# Substitutions in a nanobody designed against PTS sugar transporter subunit IIA

The target is PTS sugar transporter subunit IIA from an unclassified Phyllobacterium.

Target sequence: MKLNDYIRPDNVAIDLNAVTKSHLFQLLAAKAALITKVPGDEIQRALLKREELGSTGIGHGVAIPHTRMGGIETPTAILVRLRQPIDFDSIDEAPVDIMLMLLTPTTEPNQHLNVLACFSRRLGAAGVLGRMRSATTARALHDCIASKA

Starting nanobody (both chains are numbered sequentially): QVQLVESGGGSVQAGGSLRLSCAASGKFLFLLTWGWFRQAPGKEREGVAALLPLVVETYYADSVKGRFTVSLDNAKNTVYLQMNSLKPEDTALYYCAASELLTPEVFVRERYGYWGQGTQVTVSA

Here is the predicted structure of the unmutated complex.
């Protein structure tokens, strides 16, 4: 599975200004709507519905908001580094500054698991988060996740 | 590097309850697939319950549905198997396992790269 298939350089933002968890989901949904042509309010609602089951903040300042939803034809990811960390109710109670959003189709029963596993392994790889936090351009940030190690 | 240590096994009469614990160490434990397997004498090791915390999914073998519950306590890095209404057929060596793979084939033993040493559960009639 190639991560470049799911996250384009244009879908990476550095120093995004989000002030709350709700504000962040609104911003992600708006950008995702432009990419997928699915209405942003539907995307936001789906992401929040998943979040209600338990925070997607996985620790170490990282969150992976994700949902399966109709109208999505191919897995679509957005990667952002926040200008300032925000409270995300993460499992380690640390604020989040690195956010990978993933939308996946409902038509492939295991696709969401395969794509999540791939991104999760990359985000957990030694040194990757440090390089992401040191990146000075969106392209450098993209290369941290999409380039081979 | 995930290390797993099971505890909580023991002997109980049919109808009783036990809670197994799997203390885990390692990074990003929330990203793993967690499985409980068991092996009765003369039988193959079989999957009993599984948990995928990232996607909030749980799976149970038909033989234990409604009686067993798997859960994770993130603060303690411990996975539990609550076993209620125990039957003599539940007698087995129980293993905690973890996988870096996220897959619905949660009872395929070969998908798990980390294993505990096992804890014995004995249910008498």
């Amino acid at each position: 599975m190639k991560l470049n298939d799911y996250i384009r350089p244009d879908n990476v933002a550095i120093d995004l200004n989000a002030v709350t968890k709700s504000h962040l989901f609104q911003l992600l949904a708006a950008k995702a709507a432009l990419i997928t042509k699915v209405p942003g309010d539907e995307i936001q609602r789906a992401l929040l519905k998943r979040e209600e089951l338990g925070s997607t903040g996985i620790g170490h300042g990282v969150a992976i908001p994700h949902t399966r939803m109709g109208g999505i034809e191919t897995p679509t990811a957005i990667l952002v580094r926040l200008r300032q960390p925000i409270d995300f109710d993460s499992i380690d109670e640390a604020p989040v500054d690195i956010m990978l959003m993933l939308l996946t189709p409902t038509t492939e029963p295991n696709q969401h698991l395969n794509v999540l596993a791939c991104f999760s392994r990359r985000l957990g790889a030694a040194g990757v988060l440090g390089r992401m936090r040191s990146a000075t351009t969106a392209r450098a940030l993209h290369d941290c996740i999409a380039s081979k190690a | 590097q995930v290390q797993l240590v099971e505890s909580g096994g023991g002997s109980v009469q049919a109808g009783g309850s036990l809670r197994l614990s799997c203390a885990a160490s390692g990074k990003f434990l929330f990203l793993l697939t967690w499985g409980w397997f068991r092996q009765a004498p003369g039988k193959e090791r079989e999957g009993v319950a599984a948990l995928l915390p990232l996607v909030v999914e749980t799976y149970y073998a038909d033989s234990v549905k409604g009686r067993f519950t798997v859960s994770l306590d993130n603060a303690k890095n411990t996975v539990y198997l609550q076993m209620n209404s125990l039957k003599p057929e539940d007698t087995a060596l129980y293993y905690c396992a973890a996988s870096e793979l996220l897959t619905p084939e949660v009872f395929v033993r070969e998908r798990y790269g980390y294993w505990g040493q096992g804890t014995q559960v004995t249910v008498s009639a």

All structures and binding outcomes here are computed, and none has been tested experimentally.

## L52V

Binder L52, in CDR2, rests against target L113. L52V is predicted to be unfavorable for binding. Valine keeps no stable target contact, probably because it is too short to reach L113.

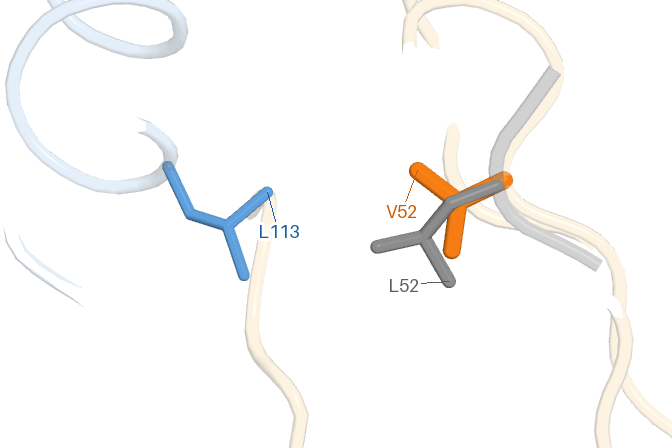
L52V beside target L113, with the old side chain gray, the new one orange and target residues blue. Dashes in these pictures mark polar contacts in a single prediction; a bond that most other predictions lack is treated as absent in the text.

## L54T

In CDR2, L54 hydrogen-bonds through its backbone to target R50 and H66, while packing against H66 and L116. Versus the current lead, still the starting design, the L54T variant is predicted to be the weaker binder. No reliable pose emerges. Threonine, smaller and more polar, may fill this site poorly.

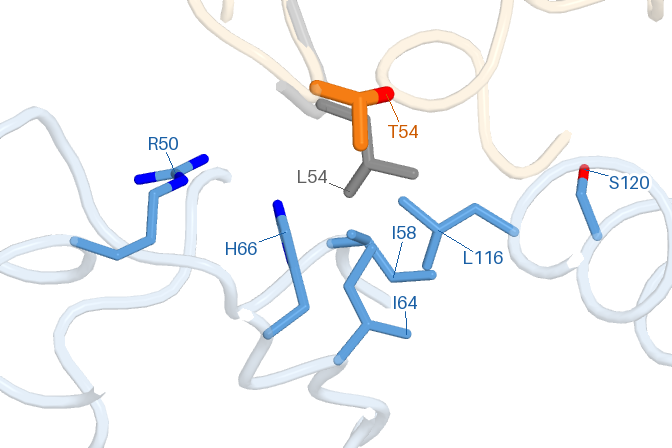
L54T with target R50, I58, I64, H66, L116 and S120.

## F30G

The CDR1 residue F30 lies against target I58 and I91. F30G is expected to weaken binding. Glycine only grazes I91, and a new contact between binder V55 and target H112 apparently cannot make up for the missing ring.

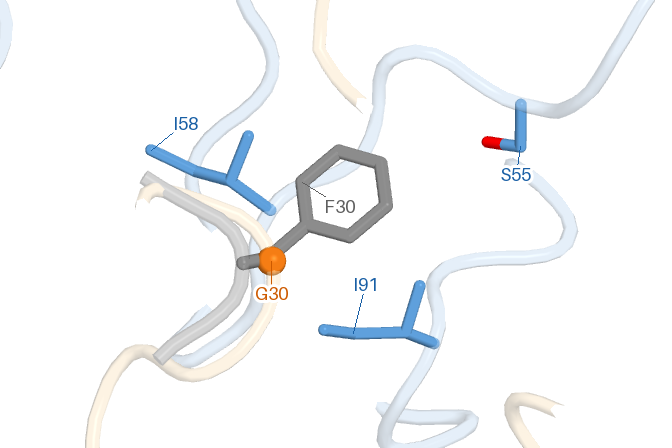
F30G with target S55, I58 and I91.

## V56A and P104L

V56 in CDR2 touches target L53, and P104 in CDR3 touches target N110. After V56A and P104L, the binder is predicted to bind more loosely. Alanine still meets L53, and leucine reaches P109, N110 and L113. The contacts do not explain the loss, and neither substitution can be singled out.

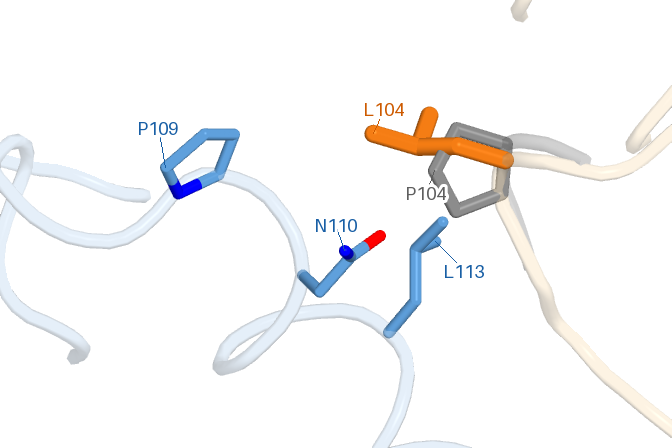
P104L with target P109, N110 and L113.

## P104N

P104N alone replaces the proline that sits against target N110. By prediction, it makes no real difference to binding, and the current lead stays. Asparagine hydrogen-bonds to N110, suggesting that a polar interaction can stand in for proline's packing.

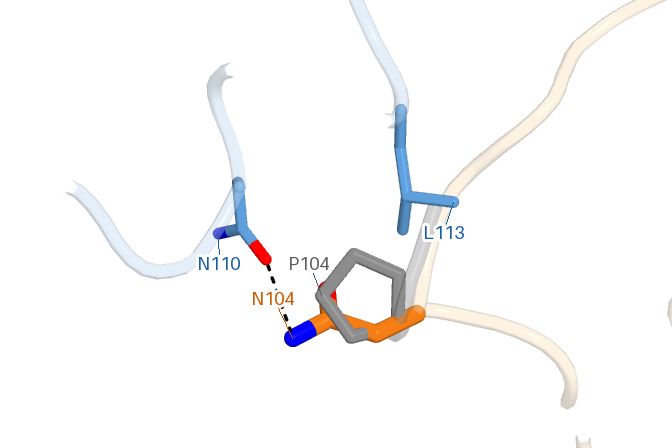
P104N with target N110 and L113.

## F30Y and V56I

F30 contacts target I58 and I91, and V56 contacts target L53. The F30Y/V56I variant is modelled to engage the target about as strongly as the current lead, which is retained. Tyrosine preserves the ring's packing and hydrogen-bonds to the S55 backbone, while isoleucine adds R50. These conservative changes appear tolerated together, without net benefit.

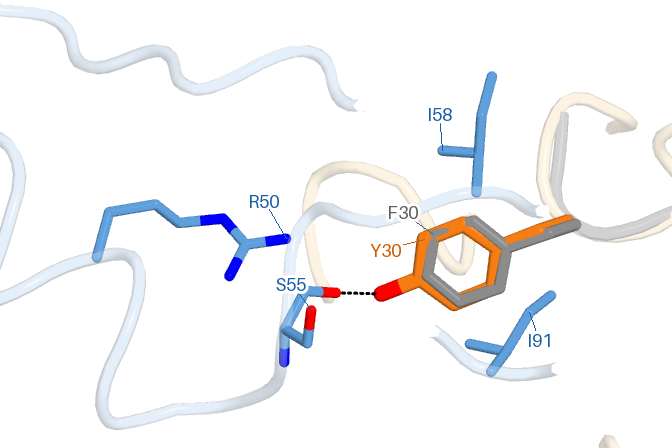
F30Y with target R50, S55, I58 and I91.

## L54H

L54H replaces the leucine that engages target R50, H66 and L116. It is predicted to be strongly unfavorable for binding. The model finds no dependable pose. As with threonine, a polar side chain of different shape seems a poor match for this site.

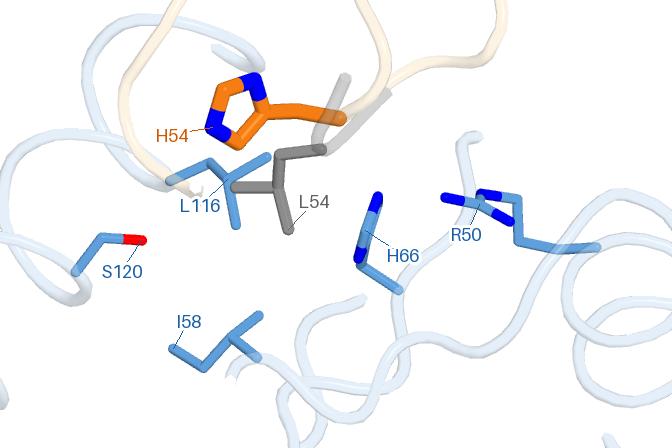
L54H with target R50, I58, H66, L116 and S120.

## L101E

L101, in CDR3, only brushes target R121. Versus the current lead, the L101E variant is predicted to be the stronger binder, and it becomes the new lead. Glutamate makes no persistent contact in this model. Attraction to the nearby positive arginine is a plausible reason, though the contacts do not establish it.

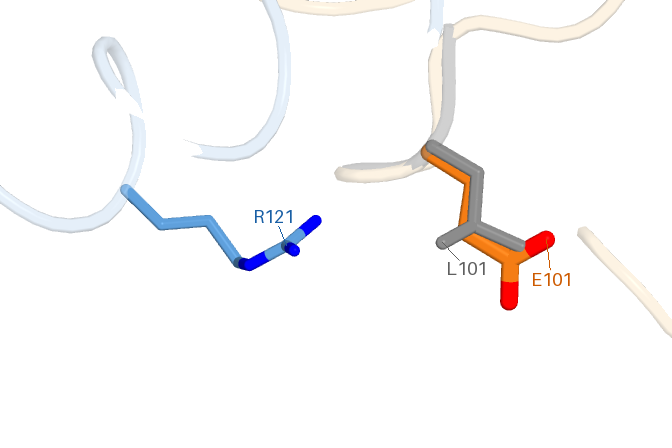
L101E beside target R121.

## F28I and P104T

F28 in CDR1 lies against target I58, H60, G124 and L129, while P104 meets target N110. F28I with P104T is expected to weaken binding greatly. The variant has no trustworthy pose. Losing the broad aromatic ring is a possible cause, but threonine's share is unknown.

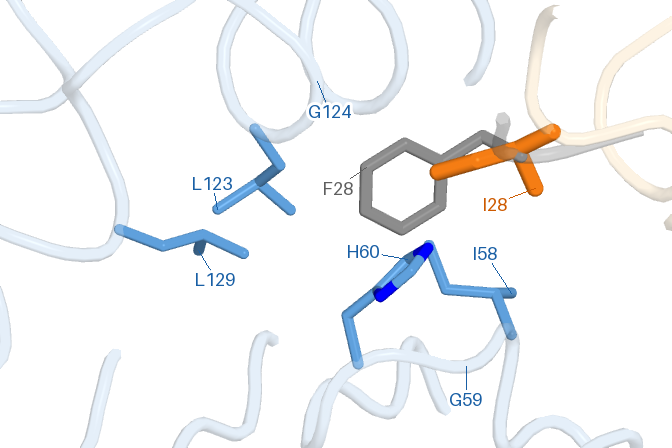
F28I with target I58, G59, H60, L123, G124 and L129.

## L31F

The CDR1 residue L31 contacts target I58 and S120. After L31F, the binder is expected to bind less tightly. Phenylalanine keeps both partners and adds I64, but binder F28 loses target I58. The larger ring may crowd its neighbor out.

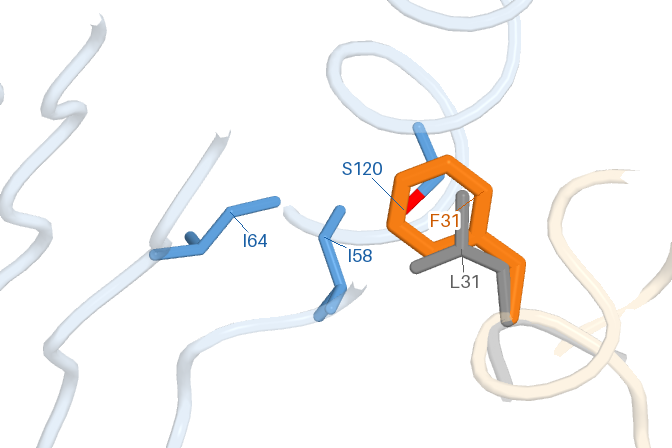
L31F with target I58, I64 and S120.

## L54I and P104Y

L54 engages target R50, H66 and L116, and P104 touches target N110. L54I with P104Y is computed to be a loss for binding. Isoleucine retains the backbone hydrogen bonds and H66 packing but loses L116, while tyrosine spans P109, N110 and L113. Isoleucine's different branching may fit less well, although its effect is not isolated.

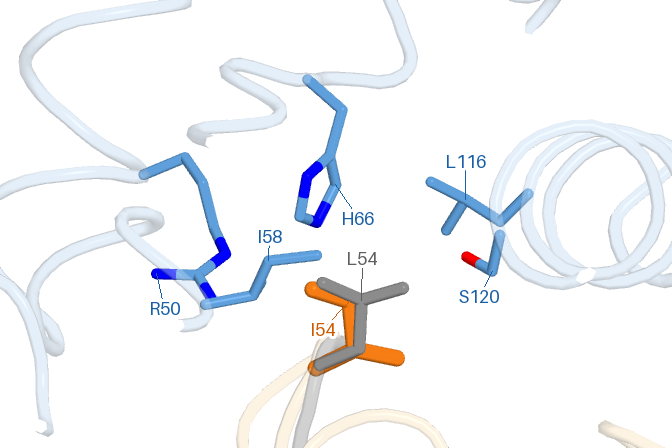
L54I with target R50, I58, H66, L116 and S120.

## V56F and E57N

V56 rests on target L53, and its CDR2 neighbor E57 grazes target H112. The V56F/E57N variant is modelled to engage the target far less strongly than the current lead. Phenylalanine reaches R50, L53 and G54, and asparagine has no lasting contact. The ring may be too bulky here, but either substitution could be responsible.

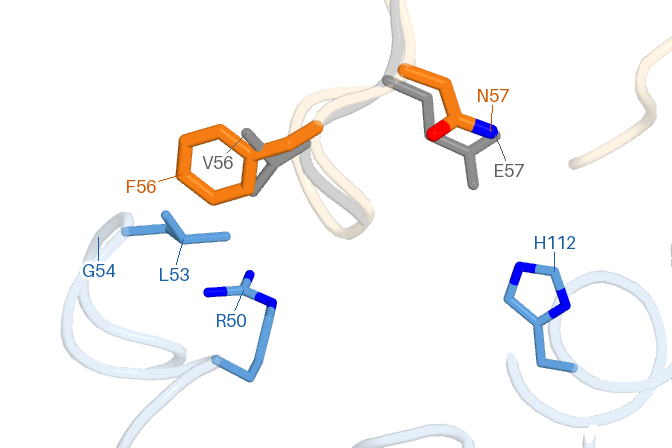
V56F and E57N with target R50, L53, G54 and H112.

## P53I and L54M

P53 in CDR2 lightly touches target R50, and L54 engages R50, H66 and L116. P53I with L54M is predicted to be highly unfavorable for binding.

Isoleucine only skims R50 and I91. Methionine keeps the backbone hydrogen bonds and packs against I58, I64 and L116, but no longer against H66. The pose shifts: binder F28 trades target I58 and G124 for a backbone hydrogen bond to H60, and binder F30 trades I91 for H60 and V62. Replacing rigid proline and branched leucine together may unsettle CDR2.

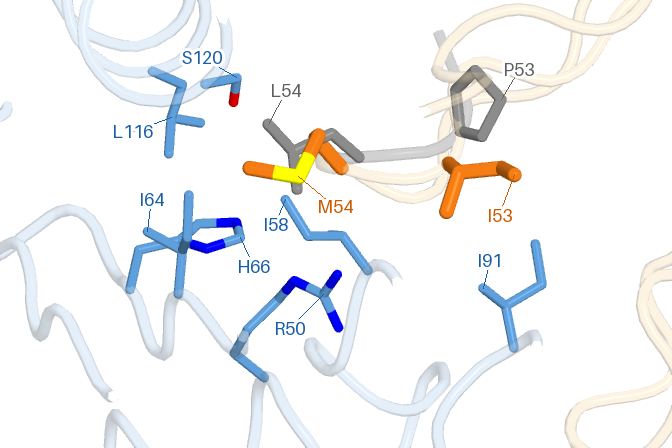
L54M and P53I with target R50, I58, I64, H66, I91, L116 and S120.

## L29G and E57T

L29 in CDR1 has no stable target contact, and E57 grazes target H112. Versus the current lead, the L29G/E57T variant is predicted to be the tighter binder, and both substitutions are carried forward.

The pose shifts, and the backbones of binder G29 and F28 hydrogen-bond to target H60. F28 gives up packing on I58, H60 and G124, while binder F30 gains G59 and H60. T57 makes no steady contact. Glycine's flexibility may let CDR1 settle against this target loop, though a contribution from E57T cannot be excluded.

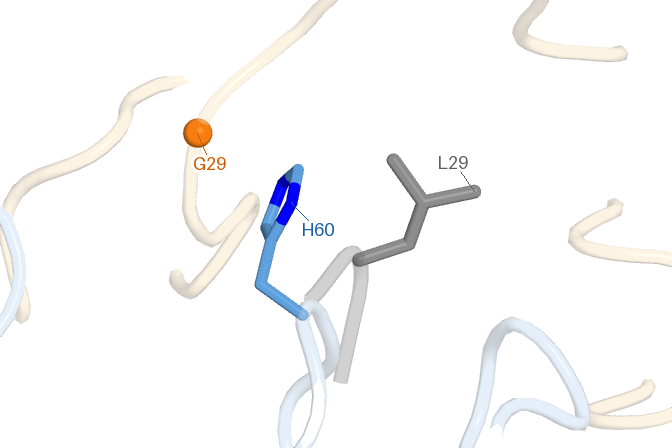
L29G beside target H60, with the old binder laid onto the new pose.

## G29N and L32V

In CDR1, G29 hydrogen-bonds through its backbone to target H60, and L32 packs against target I58. G29N with L32V is expected to weaken binding sharply. Asparagine keeps the H60 bond and adds packing and a hydrogen bond to the G124 backbone. Valine loses I58 and merely brushes S120. The lost hydrophobic contact, reduced loop flexibility or both could account for the drop.

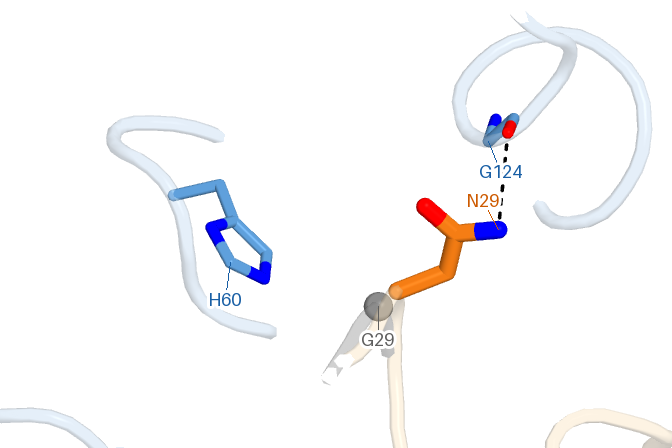
G29N with target H60 and G124.

## E100R and P104D

In CDR3, E100 has no persistent target contact, and P104 now lies against target L113. After E100R and P104D, the binder is predicted to bind more tightly, and this variant becomes the current lead.

Arginine just reaches H60, and aspartate stays on L113. Binder F28 loses its hydrogen bond to H60 but gains packing on target D92, and binder F30 forms a backbone-to-backbone hydrogen bond with target I58. The benefit may therefore arise indirectly through CDR1, and cannot be assigned to either substitution.

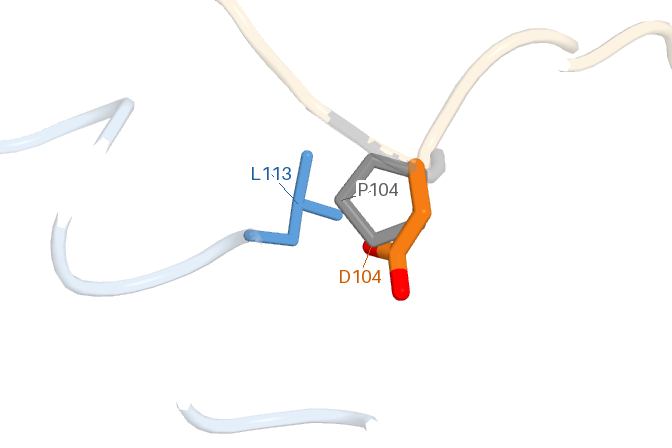
P104D beside target L113.

## F30R

F30 now packs against target I58, G59, H60, V62, L123 and G124, besides its backbone bond to I58. By prediction, F30R is a loss for binding. Arginine preserves that bond but packs only against G124. A flexible, charged chain apparently cannot cover this largely nonpolar patch as a ring does.

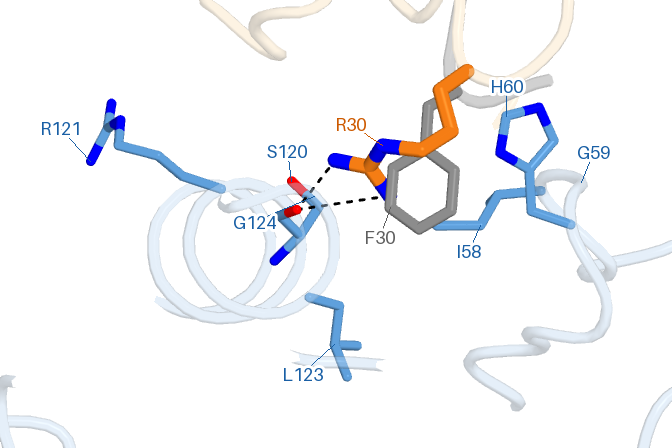
F30R with target I58, G59, H60, S120, R121, L123 and G124.

## Final design

The best design carries L29G, E57T, E100R, L101E and P104D. It is predicted to bind far better than the starting nanobody, with a confidently modelled interface.

Final sequence: QVQLVESGGGSVQAGGSLRLSCAASGKFGFLLTWGWFRQAPGKEREGVAALLPLVVTTYYADSVKGRFTVSLDNAKNTVYLQMNSLKPEDTALYYCAASRELTDEVFVRERYGYWGQGTQVTVSA

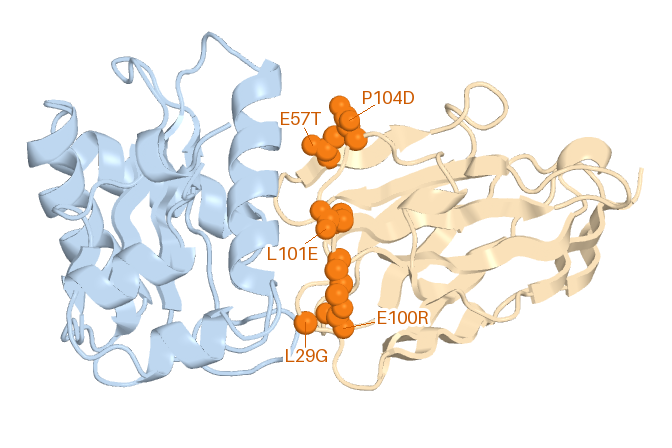
The final complex, with the target pale blue, the binder pale orange and side chains that differ from the start as orange spheres.

## What the predictions favor

In CDR1, the predictions favor an aromatic ring at binder position 30, covering the target's I58–V62 loop and L123–G124. The preferred design also has glycine at 29, L32 against target I58, and F28 against target I91 and D92.

In CDR2, leucine is preferred at 54, where it packs on target T56, I58 and H66 and its backbone bonds to R50 and H66. Every variant replacing it fares worse. Binder P53 also bonds to R50 through its backbone. Aliphatic side chains suit the nearby helices: binder V56 meets target R50 and L53, V55 meets L113, and L102 in CDR3 covers L113, L116 and A117.

Complementary charges complete the final model, with salt bridges from binder E101 to target R121 and from framework K76 to target D89. Position 104 accepts small polar residues such as asparagine or aspartate.

The predictions argue against shortening binder L52, placing glycine or arginine at 30, or enlarging L31 to phenylalanine. Large side chains at 104, phenylalanine at 56, isoleucine at 28 or 53, and G29N with L32V are also suspect, although they appear only in paired substitutions. Extra contacts alone do not reliably improve predicted binding to this target.